A single tryptophan sits on a helix of this target, an AsnC family transcriptional regulator from Nitrososphaerota. Charged side chains surround it, and a neighboring strand completes the site. The binder is a nanobody, numbered sequentially along its chain rather than by an antibody scheme. All structures and outcomes here are computed, and none is measured in an experiment.

Target sequence: MPKAYILINTEPDVEEEFIEEVNKLDGIVEVASVYGRYDFVVIVKSDTMEKVKDIITWKIRRIRSVKSTITLIGV

Starting nanobody: QVQLQESGGGSVQAGGSLRLSCVASGSTSGIEIMDWYRQAPGKQRELVAGIDSEGRTDYGDFVKGRFTISRDNAKNTVYLQMDSLKPEDTAVYYCAAYDYIFFAEDEIYWGHGTQVTVSS

Predicted structure:
Amino acid sequence: MPKAYILINTEPDVEEEFIEEVNKLDGIVEVASVYGRYDFVVIVKSDTMEKVKDIITWKIRRIRSVKSTITLIGV
Amino acid sequence: QVQLQESGGGSVQAGGSLRLSCVASGSTSGIEIMDWYRQAPGKQRELVAGIDSEGRTDYGDFVKGRFTISRDNAKNTVYLQMDSLKPEDTAVYYCAAYDYIFFAEDEIYWGHGTQVTVSS
């Protein structure tokens, strides 16, 4: 199944809101808090790459706390 | 770097209509989705409507067919037609834009907002 890794920065003070919202979504394999230039790594997996892209663009990026993202396509 | 400018806000009586516009300028070729959000005093910002480059749309539950989002890709402009307005629709309305550049950091771009006031 197609998979993507999304590196995410959130607004301050709303990280718990982000985790709660992401865990409601279909296709989420993992949400990890990380140190570095990003706050989280989210792994998304679905039947088609179009569905993976839709989860990212219509769902993840719309979570109120999300400030910026970068998407890495899994192989 | 994308700049968003909203217009079309104002005051109307309940039951009235307004049409909001949001013009995107700058590096706009990668924009995938454009959204309208609103925020009333003392409330969290909430999704009103969104539209992608293919014309697929999504609406907040409270909209219930009263608002219509549309997009003119040639003008990099998104519109929100707001009909049957209620006092509860009083808020600042924000435009947001999202791109999809793989392997490059992206951000969500926000406009400055336009006030909509609906009086009974």

In the starting model, the binder's Ile33, Asp52 and Asp58 lie against that tryptophan, Trp58. Salt bridges join binder Asp35 and Asp58 to target Arg62, binder Glu32 to target Lys53, and binder Arg56 to target Glu50 and Asp54. CDR3 reaches across the target's Arg61 to the strand. Each step mutates the best nanobody so far, called the parent.

## Step 1: Position 102

What happens on changing phenylalanine 102 to leucine in CDR3?

Prediction: Computed binding is about level, and the parent stays. The phenyl ring rests on target Thr71 and Ile73, whereas the smaller leucine finds no lasting partner. Binder Asp99 also loses its backbone hydrogen bond to target Arg61. The contacts do not explain why these losses cost so little.

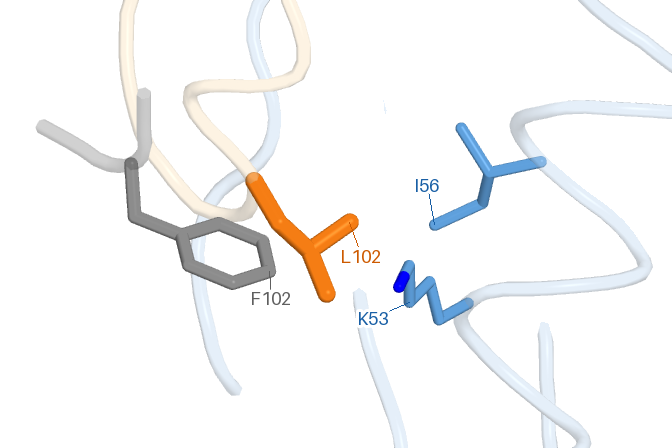
Phenylalanine 102 to leucine, with the old binder laid onto the new pose, the old side chain gray, the new one orange, and target Lys53 and Ile56 blue. These views use one predicted model apiece and draw its polar contacts as dashes; the text counts only contacts that most of the models share.

## Step 2: Positions 32, 102 and 103

Now combine glutamate 32 to aspartate in CDR1 with phenylalanine 102 to leucine and phenylalanine 103 to glycine in CDR3. What follows?

Prediction: The variant scores above the parent, and all three mutations are kept. Asp32 retains the salt bridge to target Lys53, and Leu102 now rests on target Thr71 and Ile73. Position 103 trades packing against target Leu72 for a backbone-to-backbone hydrogen bond with Thr71. Binder Tyr100 and Glu105 gain contact with target Thr71 and Ile70, respectively. Glycine may let the loop approach the strand, though this step does not isolate it.

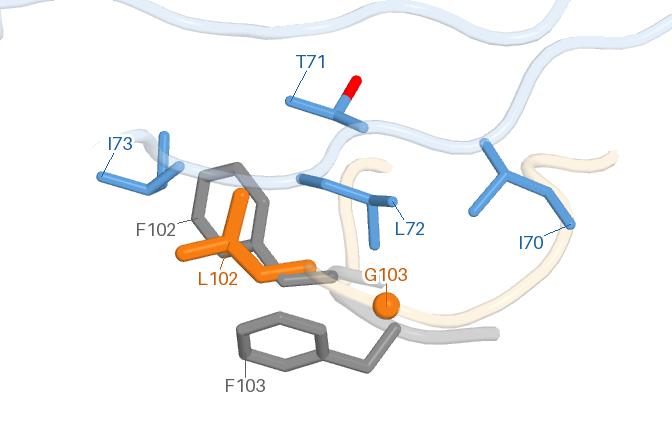
Phenylalanine 103 to glycine and phenylalanine 102 to leucine, beside target Ile70, Thr71, Leu72 and Ile73.

## Step 3: Position 103

How does the loop respond to changing glycine 103 to serine?

Prediction: Computed binding goes down, so glycine stays. The backbone bond to target Thr71 disappears. So do the hydrogen bonds from binder Gln44 to target Arg64 and binder Asp99 to target Arg61, along with binder Tyr100's contact with target Thr57. Even a small side chain seems to disturb the loop's fit.

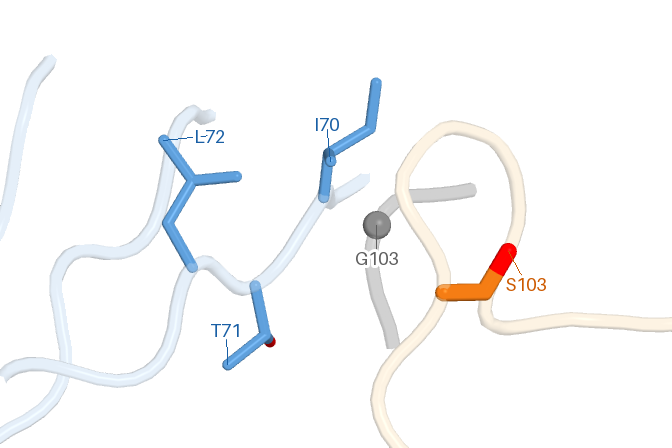
Glycine 103 to serine, near target Io70, Thr71 and Leu72.

## Step 4: Positions 50 and 100

What about glycine 50 to tryptophan in CDR2, together with tyrosine 100 to glutamine in CDR3?

Prediction: The pair is computed to be strongly unfavorable and is dropped. In the parent, Gly50 only grazes target Trp58 and Arg62, while Tyr100 spans target Lys53, Thr57 and Thr71. The variant cannot be placed reliably on the target. Crowding at 50, loss of the ring at 100, or both could be responsible.

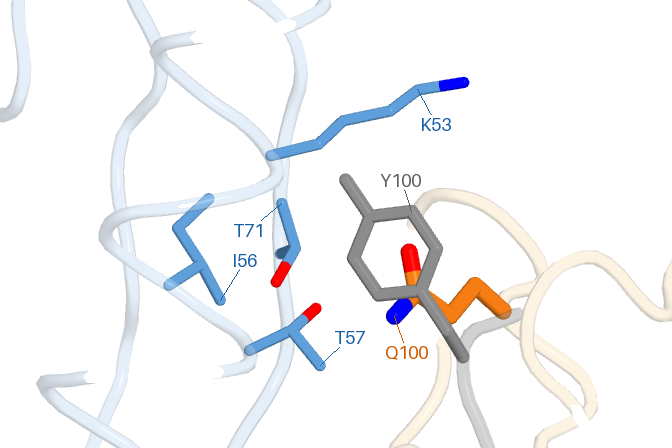
Tyrosine 100 to glutamine, with target Lys53, Ile56, Thr57 and Thr71.

## Step 5: Positions 105 and 108

What comes of changing glutamate 105 to methionine and isoleucine 108 to tyrosine, both in CDR3?

Prediction: The result is inferior by the score, and neither is kept. Methionine still lies against target Ser68 and Ile70 but lacks the carboxylate that hydrogen-bonds to Ser68. Position 108 stays at the fringe of the interface. Binder Tyr98 gains contact with target Thr57, while target Arg61 loses its bond to binder Asp99 and its packing with binder Asp106. The lost polar contacts may outweigh the gain.

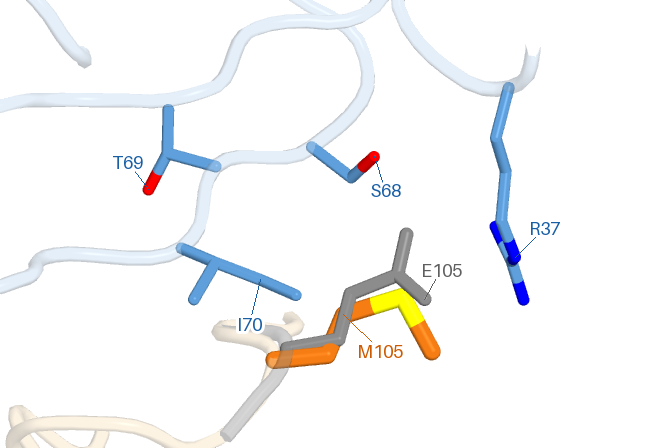
Glutamate 105 to methionine, among target Arg37, Ser68, Thr69 and Ile70.

## Step 6: Position 33

In CDR1, what is the effect of isoleucine 33 to threonine?

Prediction: Computed binding goes down sharply, and the parent stands. Isoleucine presses against target Thr57 and Trp58, while the threonine variant gives no dependable model of the complex. A smaller, more polar side chain probably covers the tryptophan poorly.

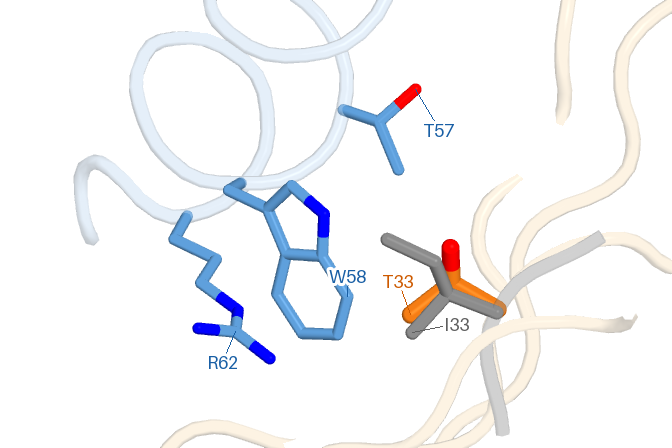
Isoleucine 33 to threonine, facing target Thr57, Trp58 and Arg62.

## Step 7: Position 103

Back in CDR3, how does glycine 103 to leucine fare?

Prediction: It scores below the parent and is set aside. Leucine merely brushes target Ile70, Thr71 and Leu72, and the backbone bond is lost. Binder Tyr100 leaves target Thr71, although binder Asp106 gains packing against target Thr69. Serine, leucine and phenylalanine all lack glycine's bond, which suggests that this backbone arrangement needs its small size or flexibility.

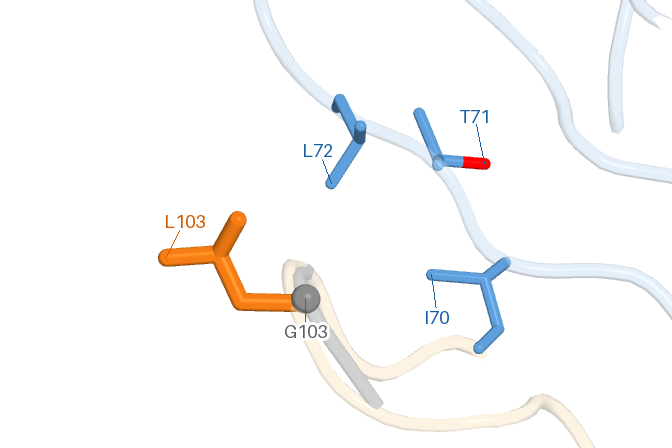
Glycine 103 to leucine, alongside target Ile70, Thr71 and Leu72.

## Step 8: Position 35

What does aspartate 35 to glutamine do in CDR1?

Prediction: The predicted effect is strongly negative, and aspartate remains. Its carboxylate forms a salt bridge with target Arg62, which a neutral amide cannot reproduce. The variant has no trustworthy placement, so the missing charge is a plausible cause rather than an observed one.

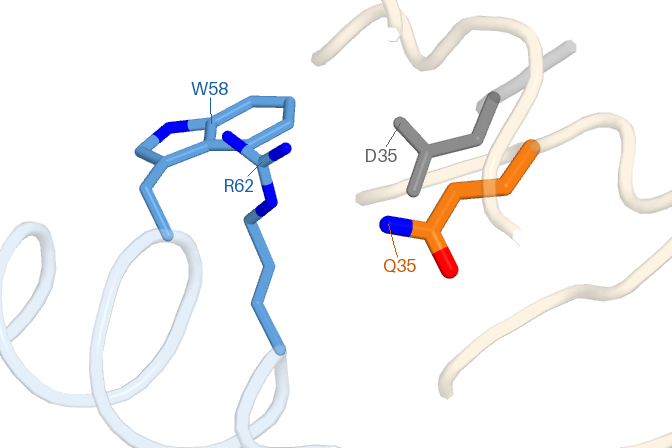
Aspartate 35 to glutamine, near target Trp58 and Arg62.

## Step 9: Positions 35 and 50

And if aspartate 35 to glutamate comes with glycine 50 to tyrosine in CDR2?

Prediction: The pair scores far below the parent, which stays. Again the complex cannot be modelled with confidence. Glutamate keeps the charge that pairs with target Arg62 but adds length, and tyrosine adds bulk where glycine skims target Trp58 and Arg62. Either could upset the fit.

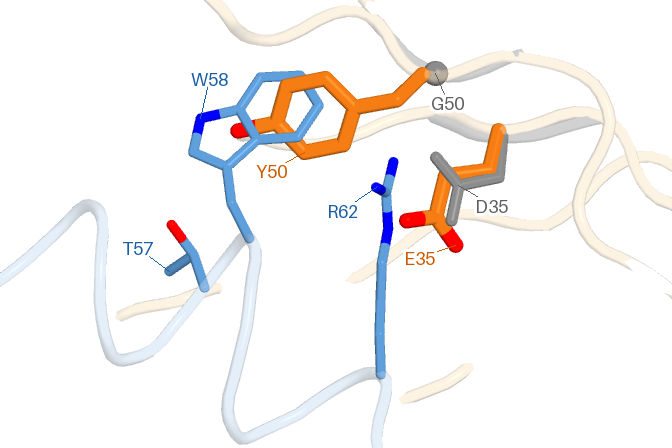
Glycine 50 to tyrosine and aspartate 35 to glutamate, with the variant laid onto the earlier design's pose beside target Thr57, Trp58 and Arg62.

## Step 10: Position 33

What should we expect from isoleucine 33 to leucine in CDR1?

Prediction: Computed binding goes up, and Leu33 joins the parent. The side chain stays on target Trp58 and exchanges Thr57 for Arg62. Elsewhere, binder Glu105 gains a salt bridge to target Arg37. The two isomers are similarly hydrophobic, so the difference probably lies in how their branching fits the helix.

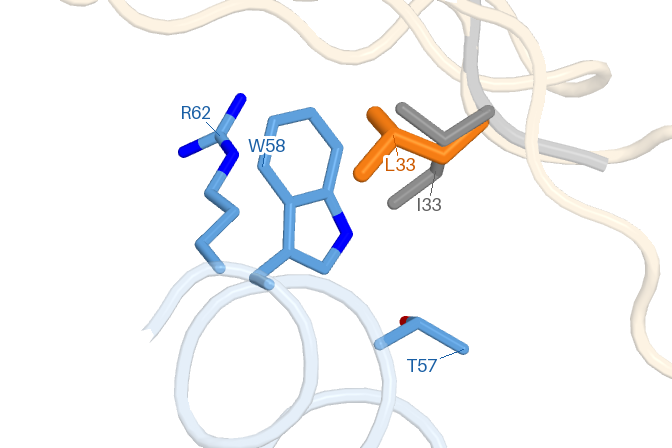
Isoleucine 33 to leucine, with target Thr57, Trp58 and Arg62.

## Step 11: Position 107

How does glutamate 107 to asparagine in CDR3 turn out?

Prediction: The mutation is computed to be favorable and is carried forward. Both residues make a backbone hydrogen bond to target Arg61. The side chain becomes shorter and neutral, but the contacts offer no explanation for the gain.

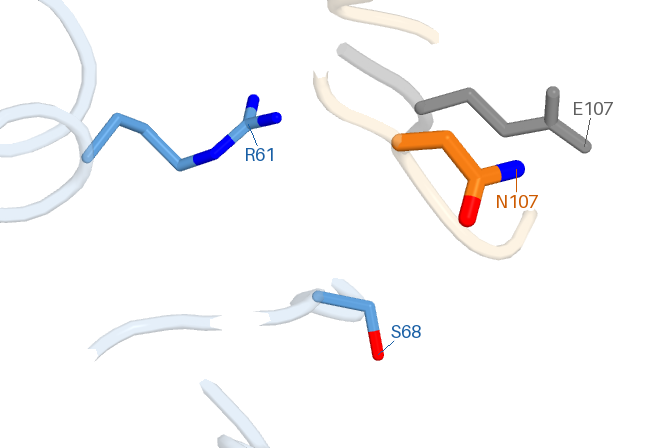
Glutamate 107 to asparagine, beside target Arg61 and Ser68.

## Step 12: Positions 52, 56 and 100

Take aspartate 52 to asparagine and arginine 56 to histidine in CDR2, plus tyrosine 100 to arginine in CDR3. Where does the design land?

Prediction: It is far inferior by the score, and the parent is retained. Asn52 keeps the contact with target Trp58. Histidine, shorter than arginine and mostly neutral, loses the salt bridges to target Glu50 and Asp54 and only grazes Trp58. Arg100 holds none of tyrosine's contacts, perhaps because target Lys53 repels it.

The changes spread: binder Asp32 loses its bridge to Lys53, Leu102 leaves target Thr71, and Leu33 shifts from target Arg62 to Thr57. Binder Ile101 gains contact with target Lys53 and Ile56. No single mutation can be assigned the blame.

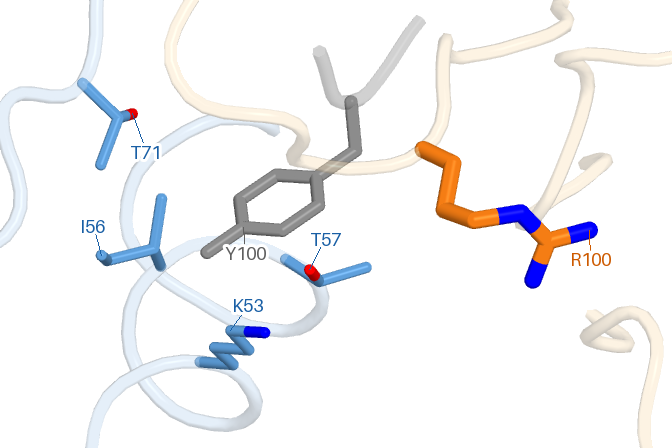
Tyrosine 100 to arginine, near target Lys53, Ile56, Thr57 and Thr71.

## Step 13: Positions 50, 100 and 107

What of glycine 50 to aspartate in CDR2, with tyrosine 100 to arginine and asparagine 107 to glutamine in CDR3?

Prediction: Computed binding goes down steeply, and all three are discarded. The mutations add a charge near target Trp58 and Arg62, remove the ring spanning helix and strand, and lengthen a residue bonded to target Arg61. No reliable complex emerges, and their effects cannot be separated.

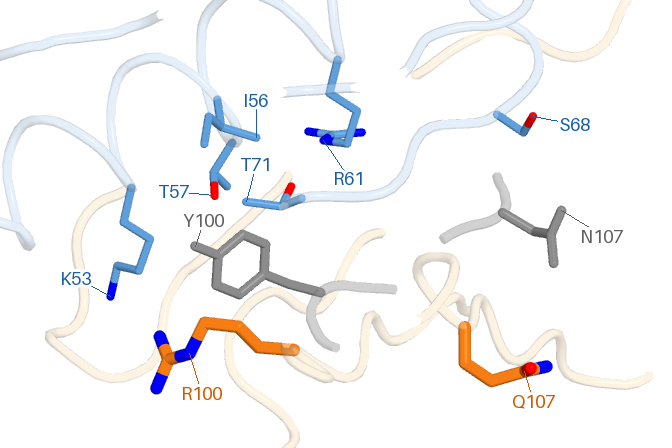
Tyrosine 100 to arginine and asparagine 107 to glutamine, with target Lys53, Thr57, Arg61, Ser68 and Thr71.

## Step 14: Position 33

With Asn107 now in the binder, what does leucine 33 to isoleucine do?

Prediction: The predicted effect is negative, so leucine stays. Isoleucine keeps target Trp58 but returns from Arg62 to Thr57, and binder Glu105 loses its bridge to target Arg37. This mirrors step 10 and supports a preference for leucine's shape.

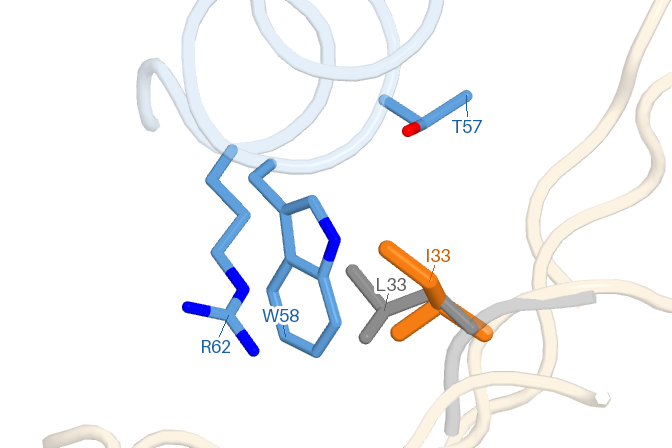
Leucine 33 to isoleucine, beside target Thr57, Trp58 and Arg62.

## Step 15: Position 35

How does CDR1 take to changing aspartate 35 to arginine?

Prediction: The variant scores far below the parent and is not kept. No credible bound arrangement is found. A long, positive side chain replaces an acidic partner of target Arg62, so repulsion and crowding are likely. As with glutamine, the negative charge is gone.

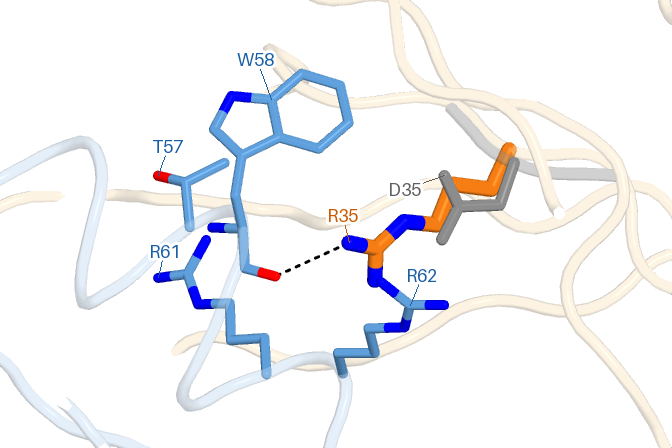
Aspartate 35 to arginine, among target Thr57, Trp58, Arg61 and Arg62.

## Step 16: Positions 99 and 108

What results from aspartate 99 to glutamate and isoleucine 108 to valine in CDR3?

Prediction: The variant is superior by the score and becomes the parent. Glu99 preserves the backbone hydrogen bond to target Arg61. Val108, like isoleucine, only skims target Arg61, Val66 and Lys67. These unchanged contacts reveal neither the reason nor which mutation matters.

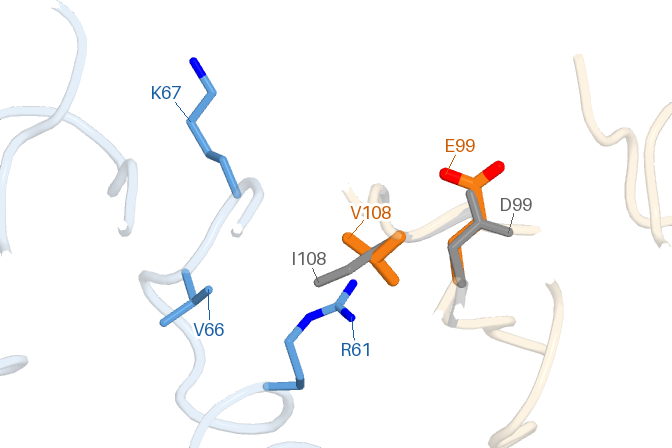
Isoleucine 108 to valine and aspartate 99 to glutamate, near target Arg61, Val66 and Lys67.

## Step 17: Positions 35 and 100

What happens with aspartate 35 to glutamate in CDR1 and tyrosine 100 to tryptophan in CDR3?

Prediction: The pair is computed to be highly unfavorable, leaving the parent in place. Glu35 still bridges to target Arg62, and Trp100 adds target Ile56 to tyrosine's partners. However, binder Leu33 and Leu47 both lose Arg62, and binder Asp52 approaches the like-charged target Asp54. Binder Asp106 swaps its backbone bond to target Arg61 for packing and a salt bridge. Either larger residue may keep its own contacts at its neighbors' expense.

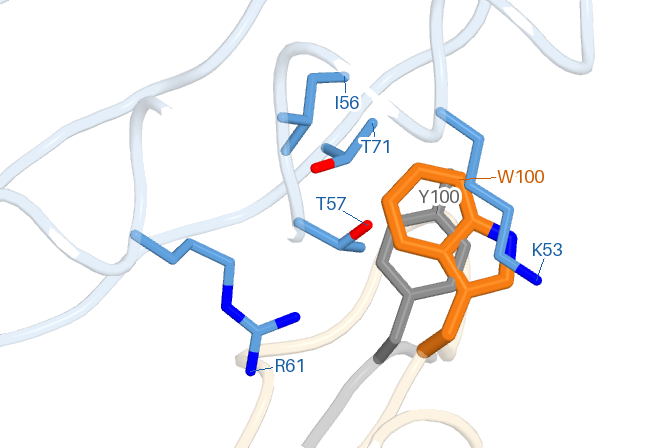
Tyrosine 100 to tryptophan, with target Lys53, Ile56, Thr57, Arg61 and Thr71.

## What the target wants

The best design comes from step 16. It scores far above the start and has a confidently predicted interface. Its new residues are Asp32, Leu33, Glu99, Leu102, Gly103, Asn107 and Val108.

Final nanobody: QVQLQESGGGSVQAGGSLRLSCVASGSTSGIDLMDWYRQAPGKQRELVAGIDSEGRTDYGDFVKGRFTISRDNAKNTVYLQMDSLKPEDTAVYYCAAYEYILGAEDNVYWGHGTQVTVSS

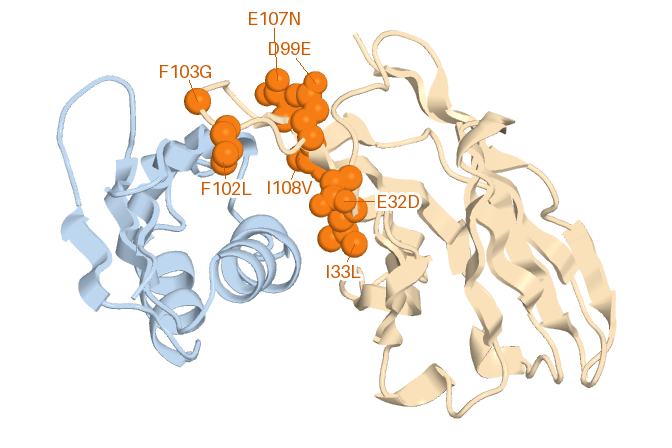
The whole final complex, with the target pale blue, the binder pale orange, and side chains that differ from the start as orange spheres.

Along the target's helix, the predictions favor hydrophobic cover for Trp58 and Arg62, surrounded by complementary charges. The clearest binder preferences are leucine at 33 and aspartate at 35. The best model also retains Leu47, Asp52 and Asp58 around this patch, an acid at 32 for target Lys53, and Arg56 for target Glu50 and Asp54, though none of these is tested alone.

Along the strand, the predictions favor a close CDR3 backbone, with binder Gly103 bonded to target Thr71 and binder Asp106 to target Thr69. In the same loop, Tyr100 and Leu102 supply packing, Glu105 hydrogen-bonds to target Ser68, and positions 99, 106 and 107 make backbone bonds to target Arg61.

The predictions argue against a side chain at binder position 103, a small polar residue at 33, and a neutral or positive one at 35. Replacing Gly50 or Tyr100, or lengthening Asp35, also looks risky, although that evidence comes only from combined mutations.